The starting design was a 71-residue minibinder modelled against an ACT domain-containing protein from Rhodospirillales.

Target sequence: MTRPLPACATVYCFSILAEAEPGVMPRVLQLFAKRGLVPTRWHSDVTGQGGRELSIDVQVNGLDVAAGDYIARCLRQVFQVETVLTSQKHVGQQHQVQRQR

Starting binder: QKARLTIEFSGDDGEGDPVPSDSKVIAKMTDDNGDTLEYEFDKSLDRREIFEALFEVFEIFWKLLLRLRRR

Backbone model:
Amino acid sequence: MTRPLPACATVYCFSILAEAEPGVMPRVLQLFAKRGLVPTRWHSDVTGQGGRELSIDVQVNGLDVAAGDYIARCLRQVFQVETVLTSQKHVGQQHQVQRQR
Amino acid sequence: QKARLTIEFSGDDGEGDPVPSDSKVIAKMTDDNGDTLEYEFDKSLDRREIFEALFEVFEIFWKLLLRLRRR
């Protein structure tokens, strides 16, 4: 009762800004693929002058903070990735956490 | 905005939980004219097959973008 449930359902969100080049999205996806993490949502926009800017928003369920932060560090090393921002959405855990105040 | 790709594993409610057995994976591509192309993934795909299909969708998306850049 005093511990949080292990089904701490964190949706980890990655917001990635990159150059719009053909290899970027495959290299980003490969980081998730090699860990067996199927994105629950992938959203990419190609924008900017001449279609040269790429934004990628990826959501993944089941990541804890340490794993998500590690992936973000790996993403920042991907060629042509410029910026990686992370955020978290807590699904289901909010109902259980309120019982522990 | 020149092109947009959206892929969602939402089932009926879209709340972000793991994909239910009846959920569909749909890739939606929109160009700068607002025309859309949808690609529906077979729900029987295993995880490796899903990744292979995602890589293929990315190739389709980049071919669209490259065509738009030539204009």

The binder's first strand ran alongside a target strand, its backbone hydrogen bonding to the target's T40, W42, S44 and V46. A binder helix lay beside it, presenting F51, L54, F55, F58, F61, W62 and L65 to a largely hydrophobic surface that included the target's M25, P26, L29 and V46.

All structures and binding changes here were computed, and none was checked by experiment. Each mutant was compared with the template, meaning the best design up to that point.

## Mutant 1: F9V

With F9V, the binder was predicted to grip the target far better. On the binder's first strand, F9 had rested against the target's V38, P39 and T40. Valine kept the backbone hydrogen bond and the contact with T40, while the binder's I50 now reached V38. A small, beta-branched residue suits a strand and may have let the surfaces settle together more easily. F9V was carried forward.

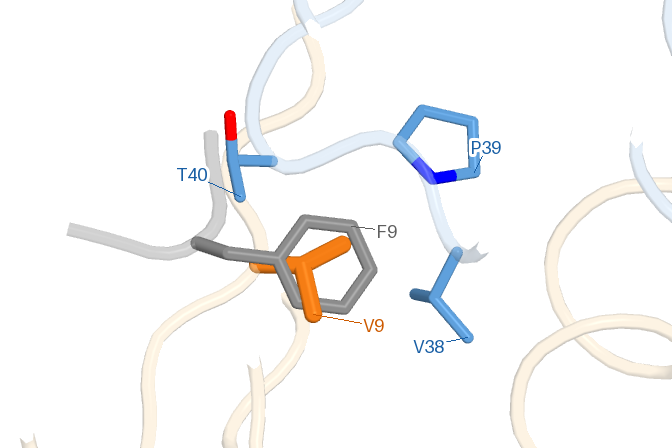
F9V beside the target's V38, P39 and T40, with the old side chain gray, the new one orange and target residues blue. Only one of the repeated predictions is pictured each time, with dashes for its possible hydrogen bonds; the text counts only contacts that most of the models share.

## Mutant 2: I7L

Predicted binding under I7L was impaired. Leucine, like isoleucine, touched the target's W42 and hydrogen bonded to its backbone, and the binder's V9 gained a contact with the target's V38. These contacts did not explain the decline. The template kept I7.

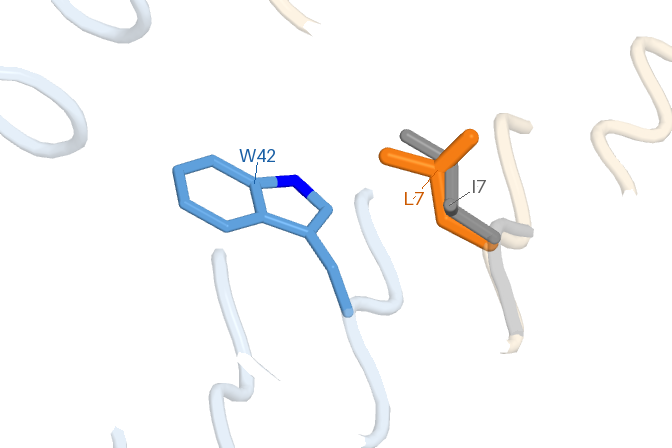
I7L beside the target's W42.

## Mutant 3: I7L/E8L/E15P

As a variant of the template, I7L/E8L/E15P was predicted to be a far weaker binder. It could not be placed reliably on the target. The binder's E8 had formed a salt bridge with the target's R41, which leucine cannot do, while E15 lay in a loop with no lasting contact. Losing that charge pair may have hurt, but E8L was never tested alone.

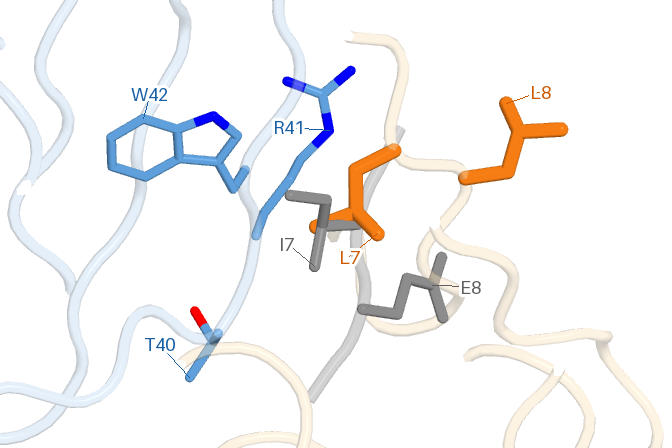
I7L and E8L with the target's T40, R41 and W42.

## Mutant 4: F61D

After F61D, the predicted affinity was far lower, and the binder had no dependable position. F61 had projected from the binder's helix onto the target's M25 and V46. Aspartate is short and charged, so it probably could neither cover those hydrophobic side chains nor shed its water cheaply beside them.

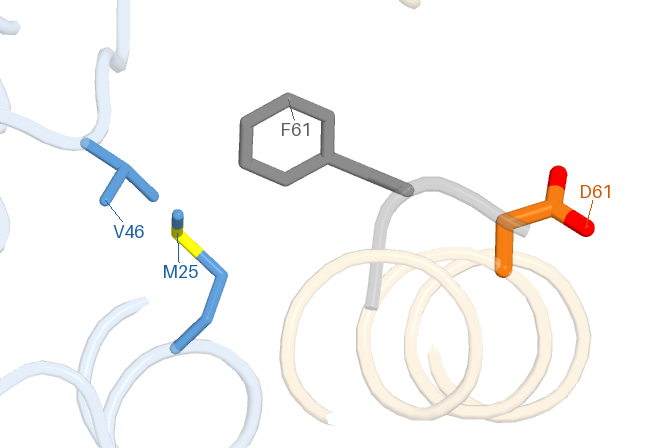
F61D beside the target's M25 and V46.

## Mutant 5: K2W

Binding-wise, the K2W mutant was modelled as severely impaired. Near the binder's N-terminus, K2 had touched the target's V46 and G51 and hydrogen bonded to the V46 backbone. No trustworthy complex emerged with tryptophan, whose rigid rings may have been hard to fit where flexible lysine had lain.

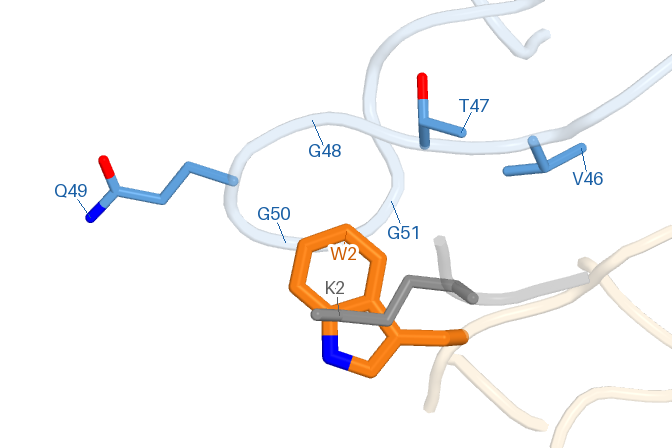
K2W beside the target's V46 through G51.

## Mutant 6: K2Q/L5P/W62R/R69K

Once K2Q/L5P/W62R/R69K was made, the predicted interaction was badly undermined, leaving the placement uncertain. The binder's L5 had paired with the target's S44 backbone, and proline lacks the amide hydrogen used in such pairing. W62R put a charge where a ring had covered the target's A20, E21, P22 and M25. The binder's K2 and R69 had also made backbone-directed hydrogen bonds, so blame could not be assigned.

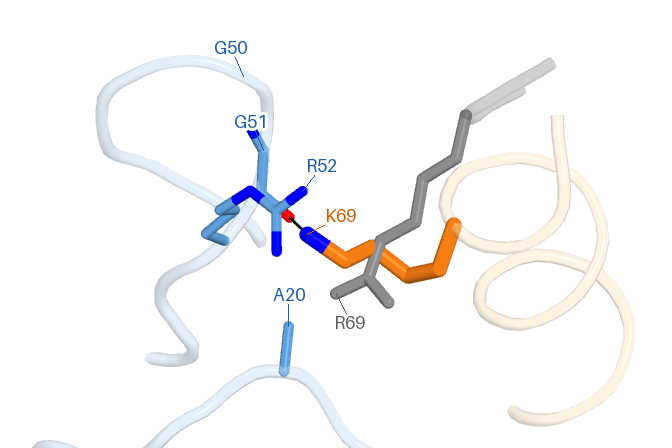
R69K with the target's A20, G50, G51 and R52.

## Mutant 7: F61L

With F61L, the binder was predicted to hold the target far less well, again without a reliable placement. Leucine kept this helix position hydrophobic, yet fell into the same category as aspartate. Together, the two mutants suggested that the target's M25 and V46 favored the size and flat shape of phenylalanine.

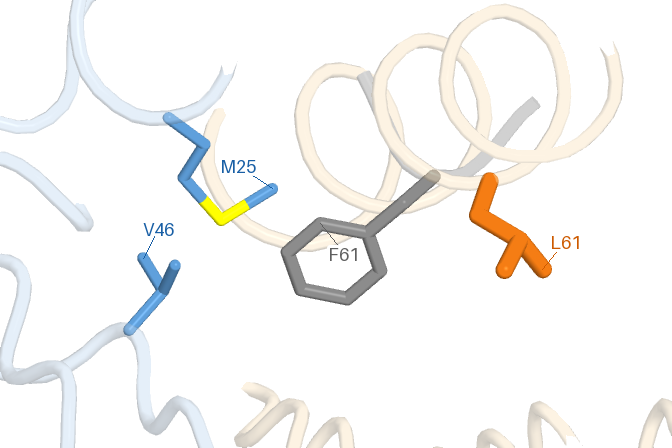
F61L overlaid on the template's pose, beside the target's M25 and V46.

## Mutant 8: K2E/T6S/E8L/R69K

Computed binding under K2E/T6S/E8L/R69K was greatly impaired, and no convincing arrangement was found. The binder's T6 had hydrogen bonded to the target's H43, and R69 to the backbone of the target's A20 and G51. Serine and lysine were mild replacements, but K2E reversed a charge and E8L again removed the partner of the target's R41. Their separate effects remained unknown.

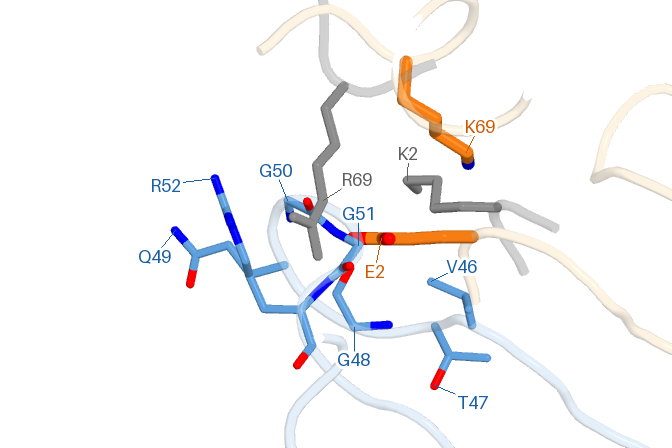
K2E and R69K overlaid on the template's pose, with the target's V46 through R52.

## Mutant 9: I7L/F55M/L65M

Relative to the template, I7L/F55M/L65M was expected to be a much weaker binder. Its position was unresolved. On the binder's helix, F55 had covered the target's P26 and L29, and L65 had met the target's V46. Methionine is hydrophobic but more flexible than either, which may have loosened the fit. I7L, already unfavorable on this template, could also have contributed.

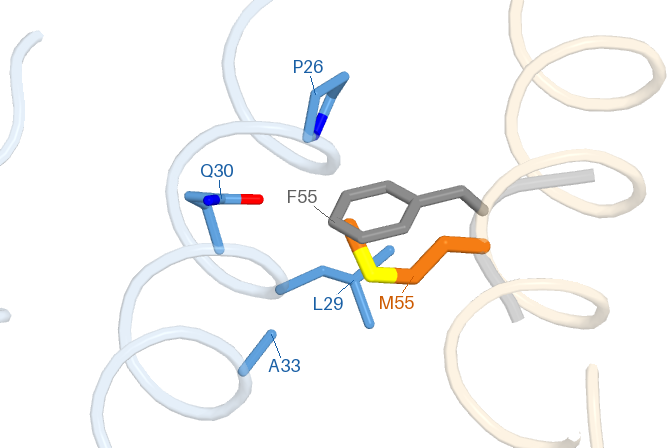
F55M with the target's P26, L29, Q30 and A33.

## Mutant 10: T6S/F55M/R69K

After T6S/F55M/R69K, the computed affinity dropped sharply, and the complex could not be modelled with confidence. T6S and R69K kept groups able to hydrogen bond, whereas F55M removed the ring lying over the target's P26 and L29. That made F55M a plausible suspect, though this combination could not single it out.

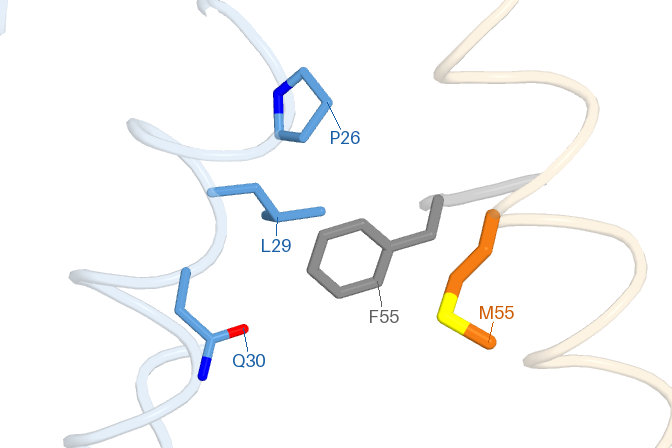
F55M overlaid on the template's pose, with the target's P26, L29 and Q30.

## Mutant 11: A3P/I7L/T30I

In predicted binding, the A3P/I7L/T30I mutant was improved. The binder shifted, and its strand paired in a different register. Its A3 had hydrogen bonded to the target's V46 backbone, but P3 leaned against the target's D45 instead. The binder's R4 and L5 took over pairing with V46, and K2 lost its contacts. L7 still touched the target's W42 but now paired with S44, and the binder's T6 hydrogen bonded to D45. Position 30, on the binder's second strand, had no lasting target contact before or after.

Proline cannot donate a backbone hydrogen bond, so it may have encouraged the slide, giving L7 a different setting from mutant 2. No substitution could be credited individually, and all three entered the template.

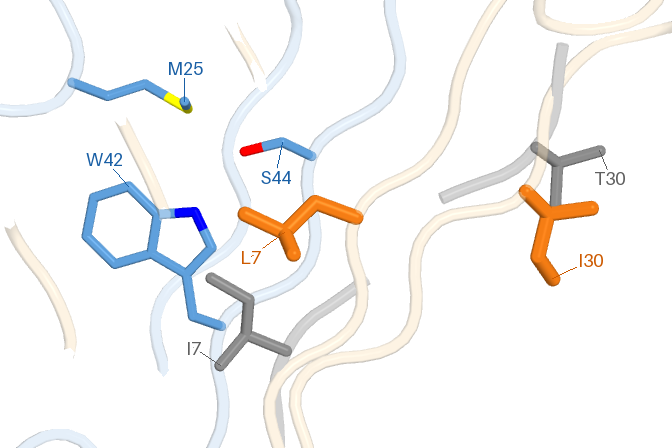
I7L and T30I with the target's M25, W42 and S44, the previous binder overlaid on the mutant's pose.

## Mutant 12: S10E/F55M/R69K

Once S10E/F55M/R69K was introduced, the modelled interaction was greatly weakened, with no settled position for the binder. Its S10 had only grazed the target's T40 and R41. Its R69 had hydrogen bonded to the target's A20 and G51, though close to the like charge of the target's R52. F55M was again present, but so were the changes at these two sites.

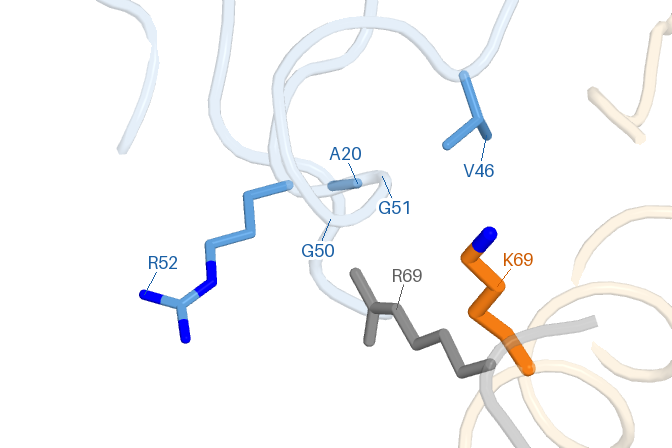
R69K with the target's A20, V46, G50, G51 and R52.

## Mutant 13: L5Y/R47S/W62M/R69F

With L5Y/R47S/W62M/R69F, the predicted grip was far worse, and the placement was unreliable. The binder's L5 had paired with the target's V46, its R47 had touched V38, and its W62 had covered E21 and P22. Smaller side chains at 47 and 62 may have left gaps, and F69 could not reproduce arginine's hydrogen bonds. Any of the four substitutions might have mattered.

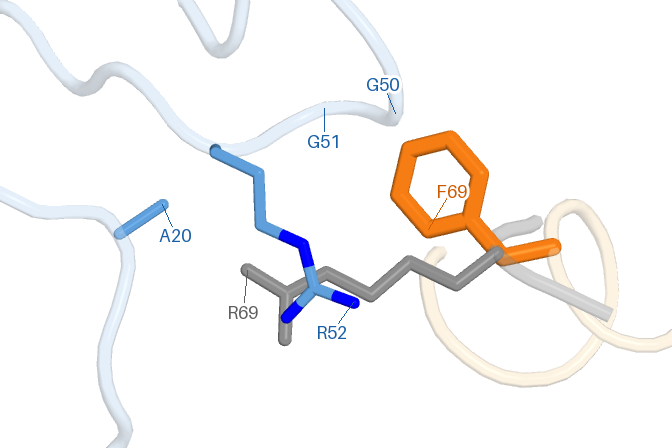
R69F overlaid on the template's pose, with the target's A20, G50, G51 and R52.

## Mutant 14: L5M/L7P/F58L

Binding under L5M/L7P/F58L was predicted to be heavily impaired, and no credible complex formed in the model. The binder's L5 and L7 had both paired with the target strand, an arrangement that proline at 7 would probably disrupt. F58L also shrank a helix residue that had spanned the target's M25, P26, L29 and W42. Both halves of the interface were thus altered together.

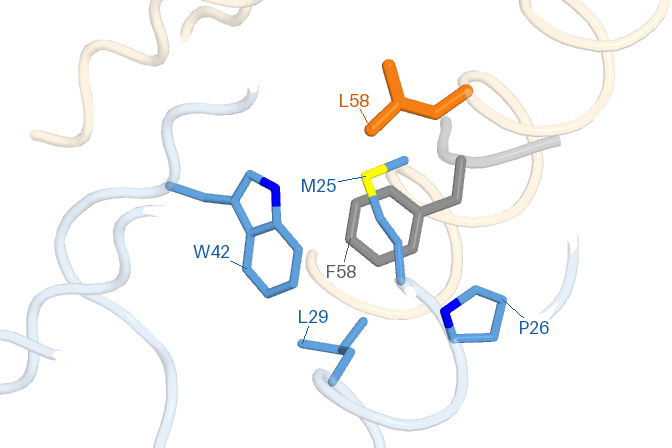
F58L overlaid on the template's pose, with the target's M25, P26, L29 and W42.

## Mutant 15: F55M

As a single change to the template, F55M gave a far weaker predicted binder with an uncertain placement. This isolated a substitution previously seen only in combinations. The target's P26 and L29 apparently favored a broad, rigid ring over a flexible chain, and F55M may have accounted for much of the loss in mutants 9, 10 and 12.

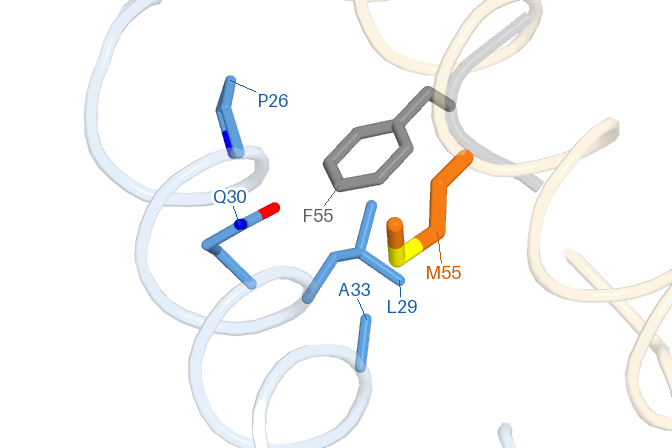
F55M beside the target's P26, L29, Q30 and A33.

## Mutant 16: F55M/W62G/R69K

After F55M/W62G/R69K, the expected affinity was lower. The binder took up a shifted position in which M55 did reach the target's P26 and L29. G62 only brushed the target's P22, where tryptophan had covered both E21 and P22. K69 formed a salt bridge with E21 in place of arginine's hydrogen bonds, and pairing with the target's V46 passed from the binder's R4 and L5 to P3. The rearrangement may explain why this mutant suffered less than F55M alone, but it was not kept.

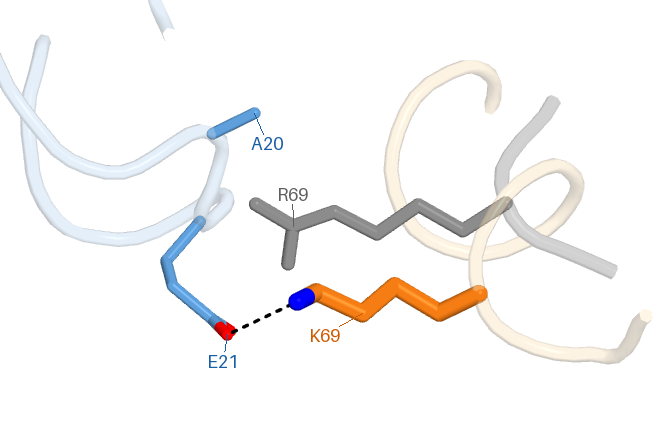
R69K with the target's A20 and E21, the previous binder overlaid on the mutant's pose.

## Mutant 17: T6S/S10E/G11I/R69K

Binding-wise, T6S/S10E/G11I/R69K was a predicted improvement. The binder's G11 had only skimmed the target's T40, whereas I11 lay against P39, T40 and R41 and hydrogen bonded to the T40 backbone. S6 kept the hydrogen bond to the target's D45, and E10 made little contact. K69 touched the target's G51 and bonded to its backbone, no longer sitting close to R52. The binder's L7 lost contact with the target's W42 but gained a hydrogen bond to H43, and W62 reached the target's A20.

Isoleucine plausibly helped by extending the strand pairing and adding buried surface, although it was not tested alone. All four substitutions were carried forward.

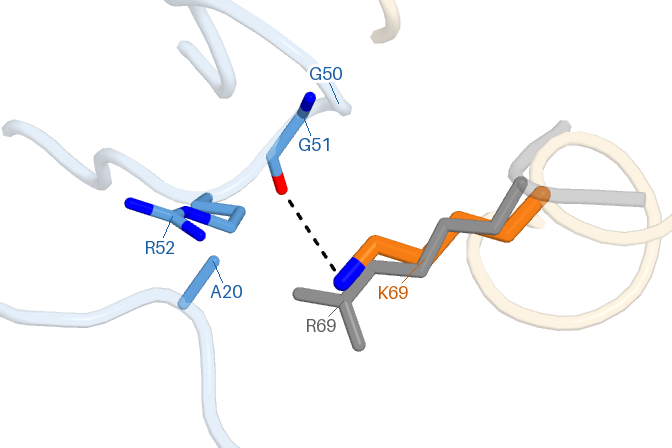
R69K beside the target's A20, G50, G51 and R52.

## Mutant 18: R4K

Once R4K was made, the predicted interaction was preserved at about the template's level. Lysine lost arginine's packing against the target's V46 but kept the backbone hydrogen bond, suggesting that the main chain mattered more here. The template kept R4.

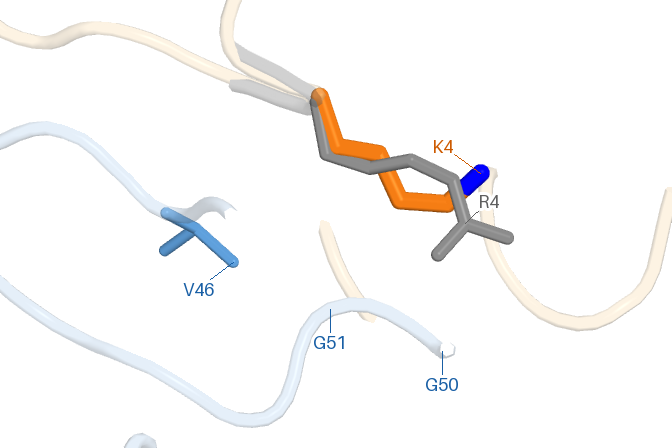
R4K with the target's V46, G50 and G51.

## The resulting design

The best design was mutant 17, which differed from the start by A3P/T6S/I7L/F9V/S10E/G11I/T30I/R69K. It had a confidently modelled interface and was predicted to bind far better than the starting design.

Final binder: QKPRLSLEVEIDDGEGDPVPSDSKVIAKMIDDNGDTLEYEFDKSLDRREIFEALFEVFEIFWKLLLRLKRR

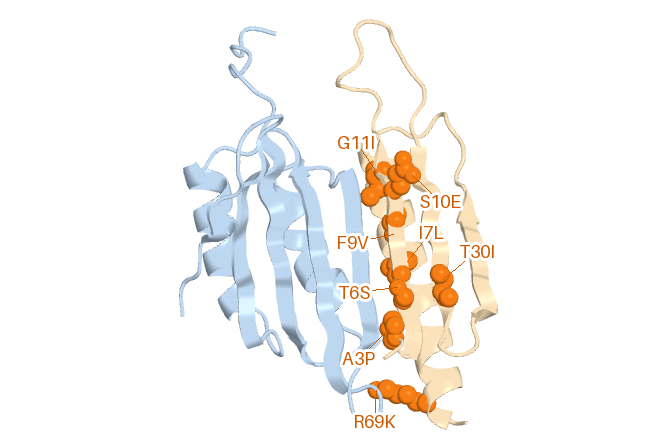
The whole final complex, with the target pale blue, the binder pale orange and side chains that differ from the start as orange spheres.

## What this target wants

The predictions favored a binder strand paired along the target's T40 to V46. In the final register, the binder's R4 and L5 bonded to V46, L7 to S44, V9 to W42 and I11 to T40. Valine was preferred to phenylalanine at 9, and arginine and lysine both served at 4. Polar side chains completed this edge, with the binder's S6 meeting the target's D45 and its E8 meeting R41 and H43.

On the binder's helix, the predictions favored aromatic rings. The evidence was clearest for F55, over the target's P26 and L29, and F61, over M25 and V46. The binder's F51, L54, F58, W62 and L65 filled out the hydrophobic face, though none was changed alone. At 69, the final design had a lysine bonded to the target's G51 backbone.

The predictions argued against charge at binder position 61, tryptophan at 2 in the original register, and even modest aliphatic replacements for F55 and F61. Proline within the paired strand and loss of E8 also looked risky, though both appeared only in combinations. Proline just before the strand was part of a favored design, as was I7L despite its poor result alone, so each substitution is best judged in the register where it will sit.